# Editing a nanobody against a FeoA-like protein

The target was a ferrous iron transporter FeoA-like domain-containing protein, from a family associated with bacterial iron uptake. The binding site comprised a helix, a nearby strand and their surroundings.

Target sequence: MKMSDLAVNQQARVLAFAGGDTSYCQQLMAMGMLPNTVFTVLRVAPLGDPIEIDIRGMTLCLRKREANCFIIEAC

Starting nanobody sequence: QLQLVESGGGLVQAGGSLRLSCTASGSAYFMGWFRQGPGKEREFVASIRVSDGETYYVDSVKGRFTISRDNAKNTLYLQMNSLKSEDTAVYYCAAIPNYDIYQPLHWGKGTRVTVSS

Predicted structure:
């Protein structure tokens, strides 16, 4: 499922890396966005991009290319 | 400009241990290690959030590798125990100097680790 398909305040979990732009994906991995990490959607912009999430006590604003780094599932 | 200088790589027998070091010239928000094995893409190994010391590991190294940081020396460490041949790689120190994920990671030059069977 796409990250933009999640509702505000819905929790999701990172399942795996999907590839994409390695530079941005490596930054997200270094910040702890790894398999089994749970996050909460805070906001979804009207066009589905960017998406604001709460993860590991941090607020991250992700564009489609960063959101595409990961395969996710709703919790 | 943040500069990262790694050391501690070398040749080691399977089952052995090695400790990598990385000294940073400035402040970082996150510091970590990536590695690139022969014929493979660079992969994440471990990282630490500088503000509170929270650590993150790729599953393949959990229980064997420990990341830590000495604030006074501005030095990042990777203690590697129970080494396997699959751990053979060039290990790169990496850092995020601020919270902007659109800036590239800062990279060291790498240090080679070879694990012989």
């Amino acid at each position: 499922m796409k990250m933009s398909d999640l509702a505000v305040n819905q929790q999701a979990r990172v399942l795996a890396f999907a590839g994409g732009d390695t530079s941005y994906c490596q930054q997200l991995m270094a910040m702890g966005m790894l398999p089994n990490t749970v996050f909460t959607v805070l906001r979804v912009a009207p066009l589905g991009d960017p998406i604001e999430i709460d993860i590991r006590g941090m607020t991250l604003c992700l564009r489609k290319r960063e959101a595409n780094c990961f395969i996710i599932e709703a919790c | 400009q943040l500069q990262l200088v790694e050391s501690g790589g070398g040749l080691v027998q399977a089952g052995g241990s090695l400790r990598l070091s990385c000294t940073a010239s400035g402040s970082a928000y996150f510091m970590g290690w990536f590695r690139q094995g022969p014929g493979k893409e660079r992969e994440f190994v471990a990282s630490i959030r500088v503000s509170d010391g929270e650590t993150y590991y790729v599953d393949s190294v959990k229980g064997r590798f420990t990341i830590s940081r000495d604030n006074a020396k501005n030095t990042l460490y990777l203690q590697m125990n129970s080494l396997k041949s699959e751990d053979t790689a060039v290990y790169y120190c990496a850092a995020i100097p601020n919270y902007d994920i659109y800036q590239p990671l800062h990279w060291g030059k790498g240090t080679r680790v070879t694990v012989s069977s």

Residues are numbered sequentially along each chain, not by an antibody scheme. However plausible they look, all structures and binding effects here were predicted, not measured. Each design made one edit to the current lead, the best design up to that point, beginning with the starting nanobody.

## Design 1: Tyr102Ser

Tyr102Ser, in the binder's CDR3 loop, left predicted affinity about the same. The tyrosine had only brushed target Tyr24, Gln27, Cys61 and Glu66, and serine grazed Tyr24 alone. Probably little was lost, and new contacts from binder Tyr99 and Ile101 may have compensated. The edit was not kept.

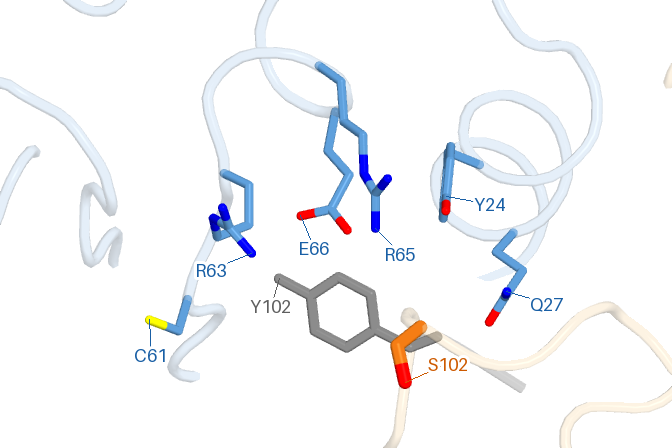
Tyr102Ser near target Tyr24, Gln27, Cys61 and Glu66, with the old side chain gray, the new one orange and target residues blue. Throughout, dashed lines are the polar contacts of just the one model drawn; the description keeps to bonds found in a majority of the models.

## Design 2: Ala28Gly

Ala28Gly, in CDR1, gave a far better predicted binder, which became the current lead. Neither residue touched the target steadily, so the effect appeared indirect: glycine's flexible backbone may have let the nanobody settle differently. Binder Phe44 gained packing and a backbone hydrogen bond with target Gln26, while binder Tyr56 exchanged target Met31 for Leu34. Binder Gln103 lost its backbone hydrogen bond to target Gln27, and binder Leu105 left target Gln26.

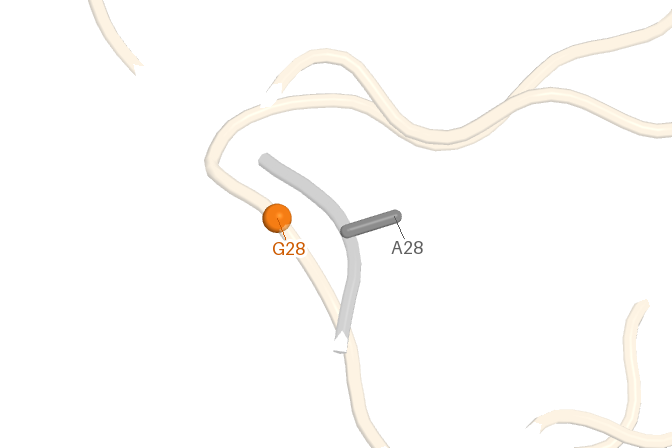
Ala28Gly, with no target residue near enough to draw.

## Design 3: Tyr56Asp

With Tyr56Asp, just after CDR2, predicted affinity was far lower than the current lead's. The ring had rested against target Gly32, Leu34 and Arg56, whereas the variant could not be placed reliably. A short, charged side chain was probably a poor cover for this partly nonpolar surface, even with an arginine nearby.

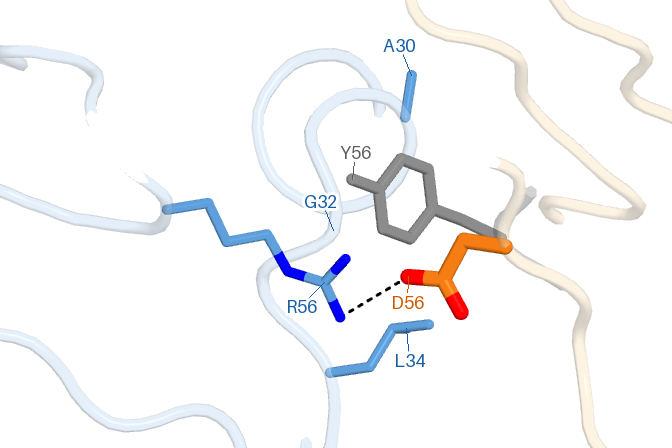
Tyr56Asp beside target Gly32, Leu34 and Arg56.

## Design 4: Leu105Ser

Leu105Ser, late in CDR3, was expected to hurt binding greatly. Leucine had lain against target Gln27, and with serine no dependable binding arrangement emerged. Removing nonpolar bulk may have deprived the loop of support against the helix.

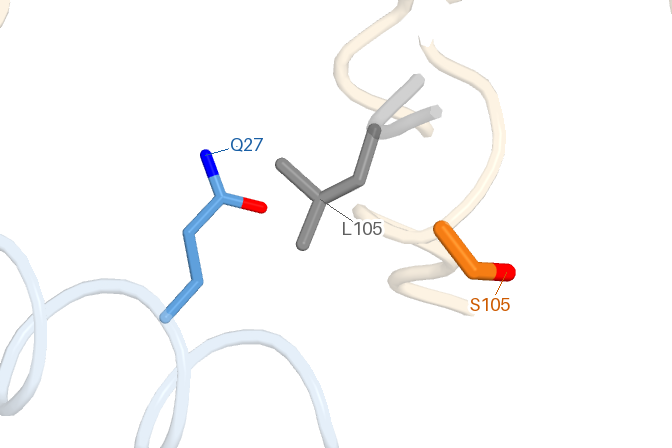
Leu105Ser next to target Gln27.

## Design 5: Gln103Ser

The CDR3 edit Gln103Ser made a much poorer predicted binder. Glutamine had only skimmed target Gln27, to which the serine's backbone now formed a hydrogen bond. However, binder Phe44 lost packing with target Gln26, binder Tyr99 left target Leu60, and binder Ile101 traded target Met31 for Glu66. These losses plausibly outweighed the new bond.

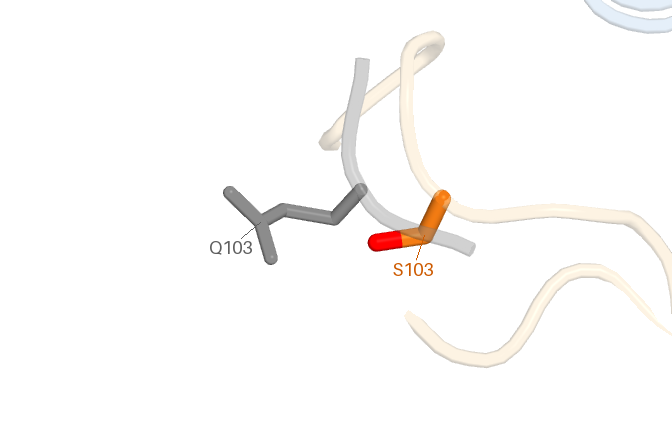
Gln103Ser, with no target residue within drawing range.

## Design 6: Ile101Val

Ile101Val shortened a CDR3 side chain by one carbon, and predicted affinity was much lower. Isoleucine had reached a hydrophobic patch formed by target Leu28, Met31 and Leu62. Valine retained only Leu28, adding contact with target Tyr24 and a backbone hydrogen bond to target Gln27. Binder Tyr102 also lost its hydrogen bond to target Arg63, suggesting that the altered fit disturbed its neighbor.

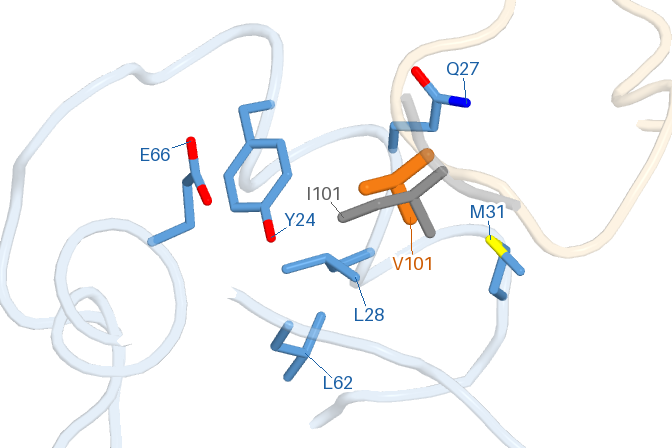
Ile101Val among target Tyr24, Leu28, Met31 and Leu62.

## Design 7: Ser47Asp

Ser47Asp, at the start of CDR2, produced a far poorer predicted binder. Serine had nestled against target Ala30 and hydrogen-bonded to its backbone. The variant yielded no trustworthy complex, perhaps because aspartate is larger, charged and normally unable to donate a side-chain hydrogen bond.

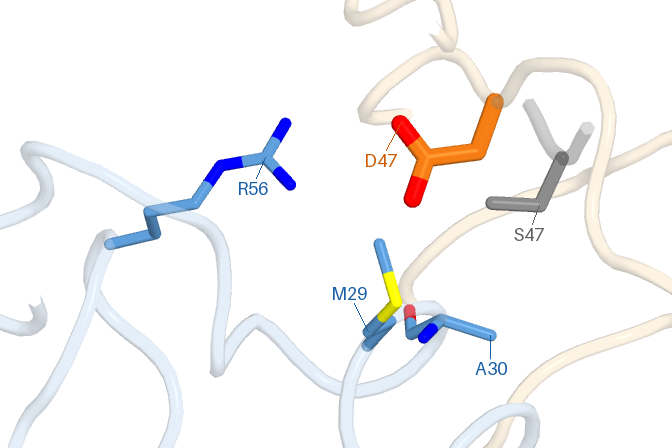
Ser47Asp with target Met29, Ala30 and Arg56.

## Design 8: Tyr102Val

Tyr102Val was expected to hurt binding severely. In the current lead, this tyrosine lay against target Tyr24, Arg63 and Glu66, hydrogen-bonding to Glu66 and the Arg63 backbone. Valine touched only target Tyr24 and Gln27, and binder Ile101 lost its hydrophobic patch.

The contrast with Tyr102Ser probably reflected the background. That edit was made before Ala28Gly, when the ring was hardly engaged. A position's tolerance can change after an edit elsewhere.

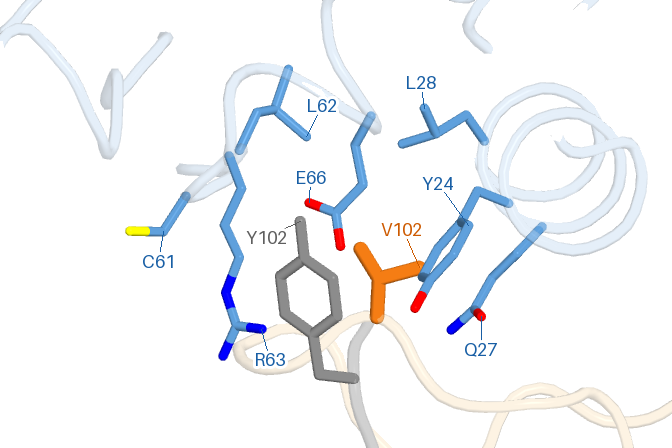
Tyr102Val near target Tyr24, Gln27, Arg63 and Glu66.

## Design 9: Phe30Glu

Phe30Glu put a charge into CDR1 and sharply lowered predicted affinity. Phenylalanine had pressed against target Met31 and Met58, but the variant's placement was uncertain. Methionines pack well against aromatic rings and probably offered a carboxylate little in return for shedding water.

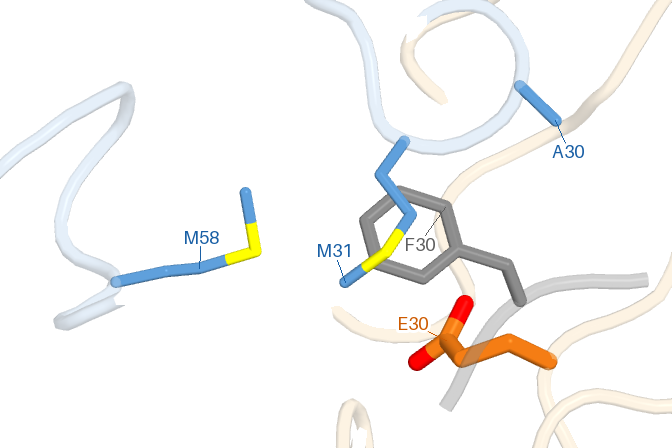
Phe30Glu laid onto the current lead's pose, with target Met31 and Met58.

## Design 10: Phe30Val

Phe30Val kept that position nonpolar and gave a much poorer predicted binder. Valine scarcely reached target Ala30 and Met31. Binder Tyr29 took up contact with target Met31 and Met58, but binder Tyr99 lost target Met58 and Leu60. Hydrophobicity without the ring's reach seemed insufficient.

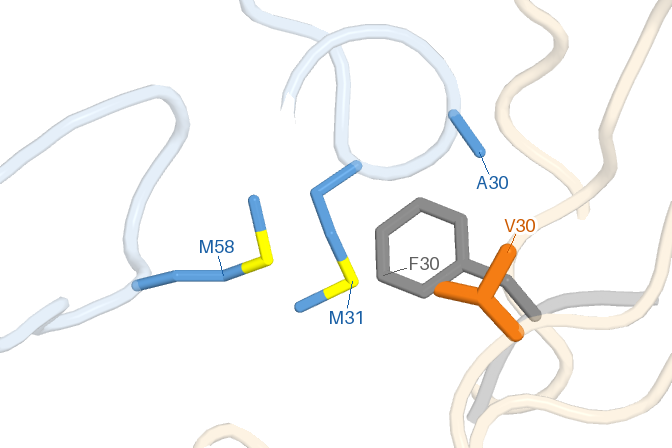
Phe30Val beside target Ala30, Met31 and Met58.

## Design 11: Ile101Leu

Ile101Leu, a swap between isomers, left predicted affinity far lower. Leucine kept target Leu28 and Met31 and added Tyr24 and Gln27, but missed Leu62. Hydrogen bonds from binder Phe44 to target Gln26 and from binder Tyr102 to target Arg63 also disappeared. Together with Ile101Val, this suggested that both length and branching mattered.

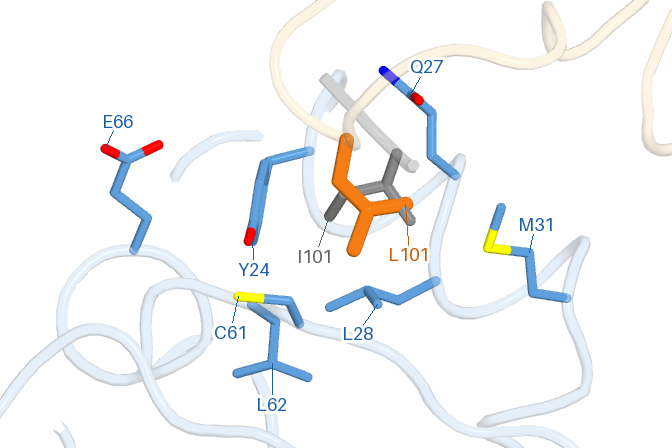
Ile101Leu among target Tyr24, Gln27, Leu28, Met31 and Leu62.

## Design 12: Arg49Val

Arg49Val, in CDR2, was expected to hurt binding badly. Arginine had hydrogen-bonded to the backbone of target Arg56, and the variant had no reliable bound position. Valine's short, nonpolar side chain could not supply that bond, a likely reason for the drop.

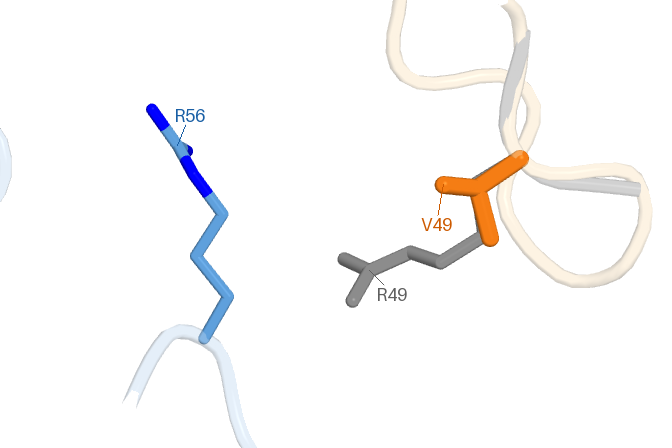
Arg49Val superimposed on the current lead's pose, near target Arg56.

## Design 13: Ile96Thr

After Ile96Thr, early in CDR3, predicted affinity was much lower. Isoleucine had covered target Ala30 and Met31, whereas threonine met Gln27. Despite some gains elsewhere, binder Phe44 lost target Gln26 and binder Tyr99 lost target Leu60. A smaller, polar residue seemed ill suited to this nonpolar part of the helix.

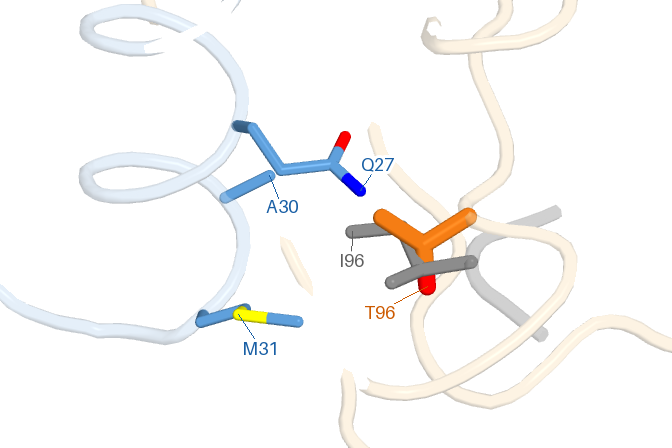
Ile96Thr with target Gln27, Ala30 and Met31.

## Design 14: Tyr102Lys

Tyr102Lys yielded a far poorer predicted binder. Lysine might have paired with target Glu66, but it merely grazed target Arg63, and the tyrosine's packing and hydrogen bonds were gone. New contacts elsewhere, including a hydrogen bond from binder Glu41 to the backbone of target Asp21, apparently could not compensate.

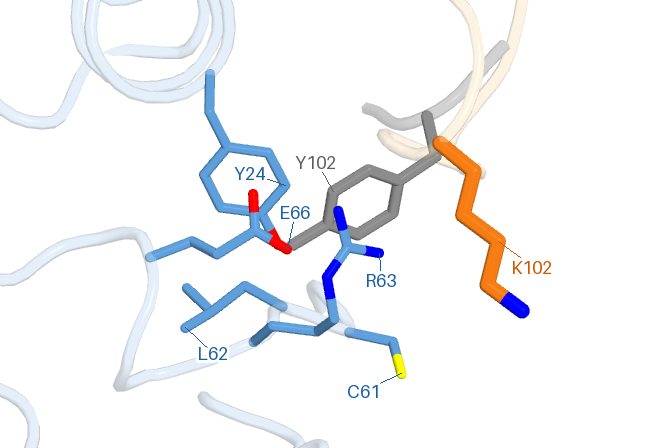
Tyr102Lys near target Tyr24, Arg63 and Glu66.

## Design 15: Leu105His

With Leu105His, predicted affinity was far lower. Histidine preserved leucine's packing against target Gln27 and even added a hydrogen bond to it, so the local contacts did not explain the result. The cost may have arisen elsewhere: binder Ile101 exchanged target Leu62 for Tyr24, and binder Phe44 lost packing with target Gln26.

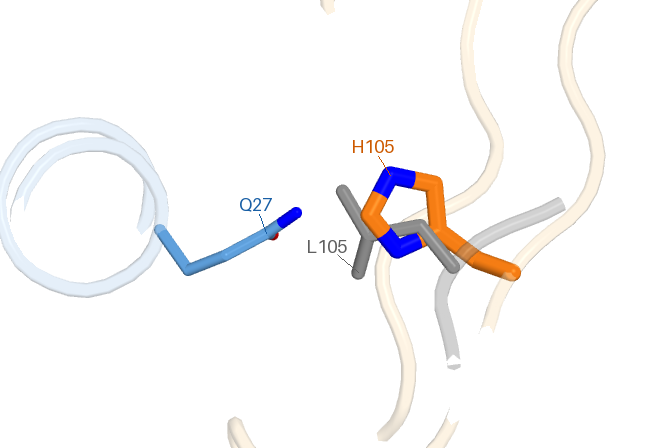
Leu105His beside target Gln27.

## Design 16: Leu105Tyr

Leu105Tyr was expected to hurt binding greatly. Leucine had fitted against target Gln27, but no convincing complex was modelled with the bulkier ring. Since serine and histidine had also fared poorly, the position appeared to favor leucine's moderate size and aliphatic character.

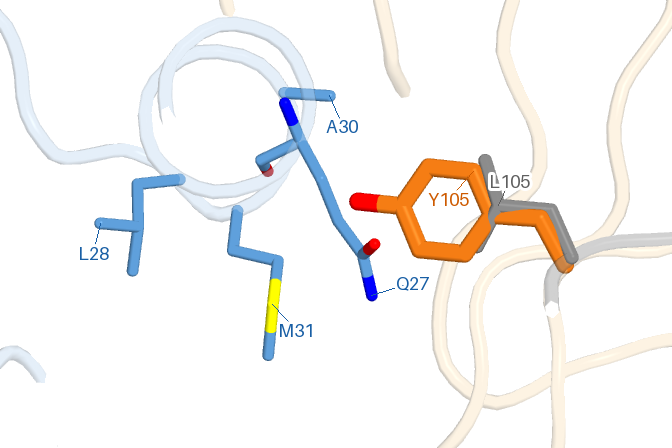
Leu105Tyr overlaid on the current lead's pose, with target Gln27, Leu28, Ala30 and Met31.

## Design 17: Phe30Gly

Phe30Gly removed the side chain and made a much poorer predicted binder. No ring remained to meet target Met31 and Met58, and the nanobody's placement became doubtful. Unlike Ala28Gly in the same loop, this edit removed direct packing, which probably explained the difference.

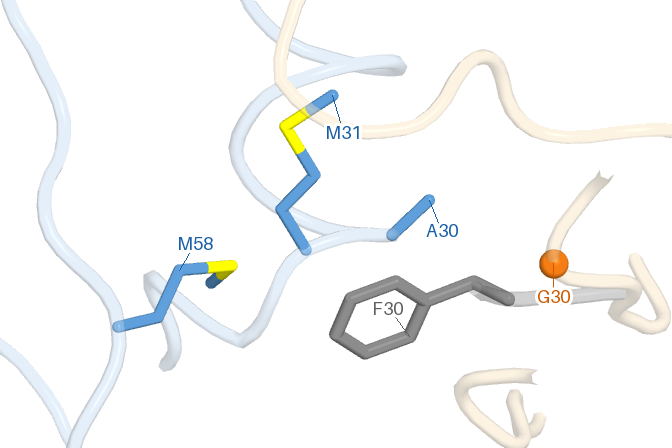
Phe30Gly near target Ala30, Met31 and Met58.

## Design 18: Ile96Leu

Ile96Leu moved a branch point, and predicted affinity was far lower. Leucine held target Met31 but exchanged Ala30 for Gln27. Despite new contacts elsewhere, binder Phe34 lost target Ala30 and binder Phe44 lost target Gln26. Threonine had also disturbed Phe44, so isoleucine's shape may have helped seat the framework against the helix.

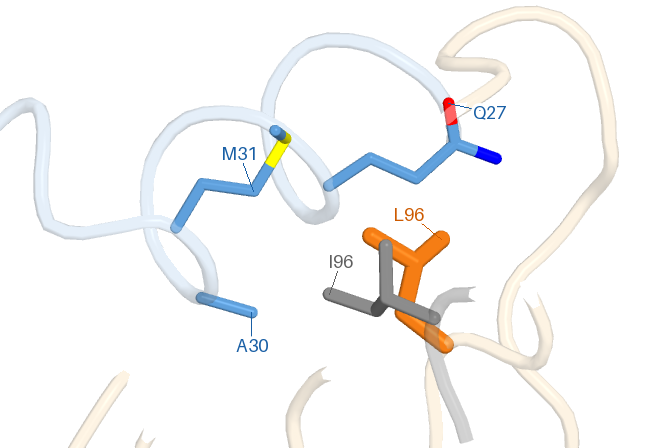
Ile96Leu beside target Gln27, Ala30 and Met31.

## Design 19: Tyr99Asn

Tyr99Asn, in CDR3, gave higher predicted affinity and was kept in the new lead. Tyrosine had leaned on target Met58 and Leu60, whereas asparagine hydrogen-bonded to the backbone of Thr59 between them. Binder Tyr29 gained packing against target Met31 and Met58, although binder Glu54 lost its salt bridge with target Arg56.

A small amide plausibly suited the strand's backbone while making room for Tyr29. That ring had also moved in with Phe30Val, but here it joined binder Phe30 instead of replacing it.

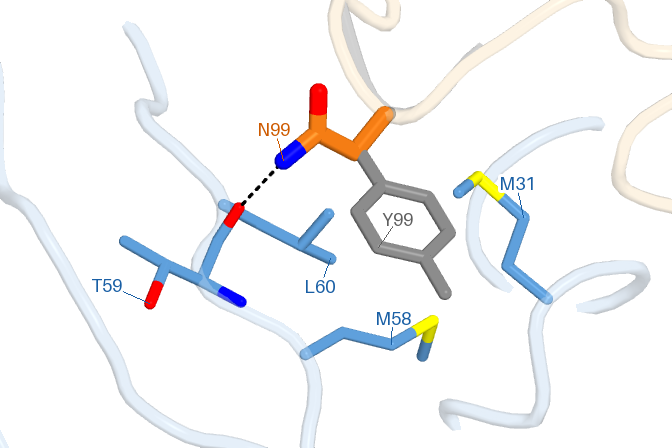
Tyr99Asn with target Met31, Met58, Thr59 and Leu60.

## The final design: Ala28Gly and Tyr99Asn

The best design overall carried Ala28Gly and Tyr99Asn. It was a far better predicted binder than the starting nanobody, with a confidently modelled interface.

Final sequence: QLQLVESGGGLVQAGGSLRLSCTASGSGYFMGWFRQGPGKEREFVASIRVSDGETYYVDSVKGRFTISRDNAKNTLYLQMNSLKSEDTAVYYCAAIPNNDIYQPLHWGKGTRVTVSS

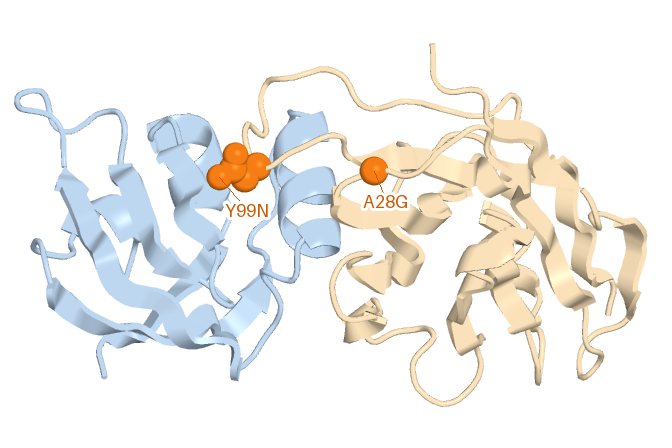
The whole final complex, with the target pale blue, the binder pale orange and the Ala28Gly and Tyr99Asn edits as orange spheres.

## What this target wants from a binder

The predictions favored closely fitted nonpolar side chains at the center of the site. Binder Tyr29 and Phe30 supplied aromatic rings for target Met31 and Met58. Isoleucine was preferred at binder positions 96 and 101, the first meeting target Gln27 and Met31, the second reaching Leu28 and Leu62. Binder Phe34, Phe44, Tyr56 and Leu105 covered the helix and neighboring loops, although the first two were never edited.

Around this packing, the predictions favored hydrogen bonds to the target's backbone: binder Ser47, Arg49, Asn99 and Tyr102 reached target Ala30, Arg56, Thr59 and Arg63, respectively. Tyr102 also hydrogen-bonded to target Glu66. Glycine was favored at binder position 28, apparently for its indirect effect on fit.

The predictions argued against acidic residues at binder positions 30, 47 and 56, against shrinking Phe30, Arg49, Gln103 or an engaged Tyr102, and against polar or aromatic replacements for Leu105. Even conservative changes to the two interface isoleucines were expected to hurt, and an added hydrogen bond to target Gln27 did not appear to repay the packing lost elsewhere.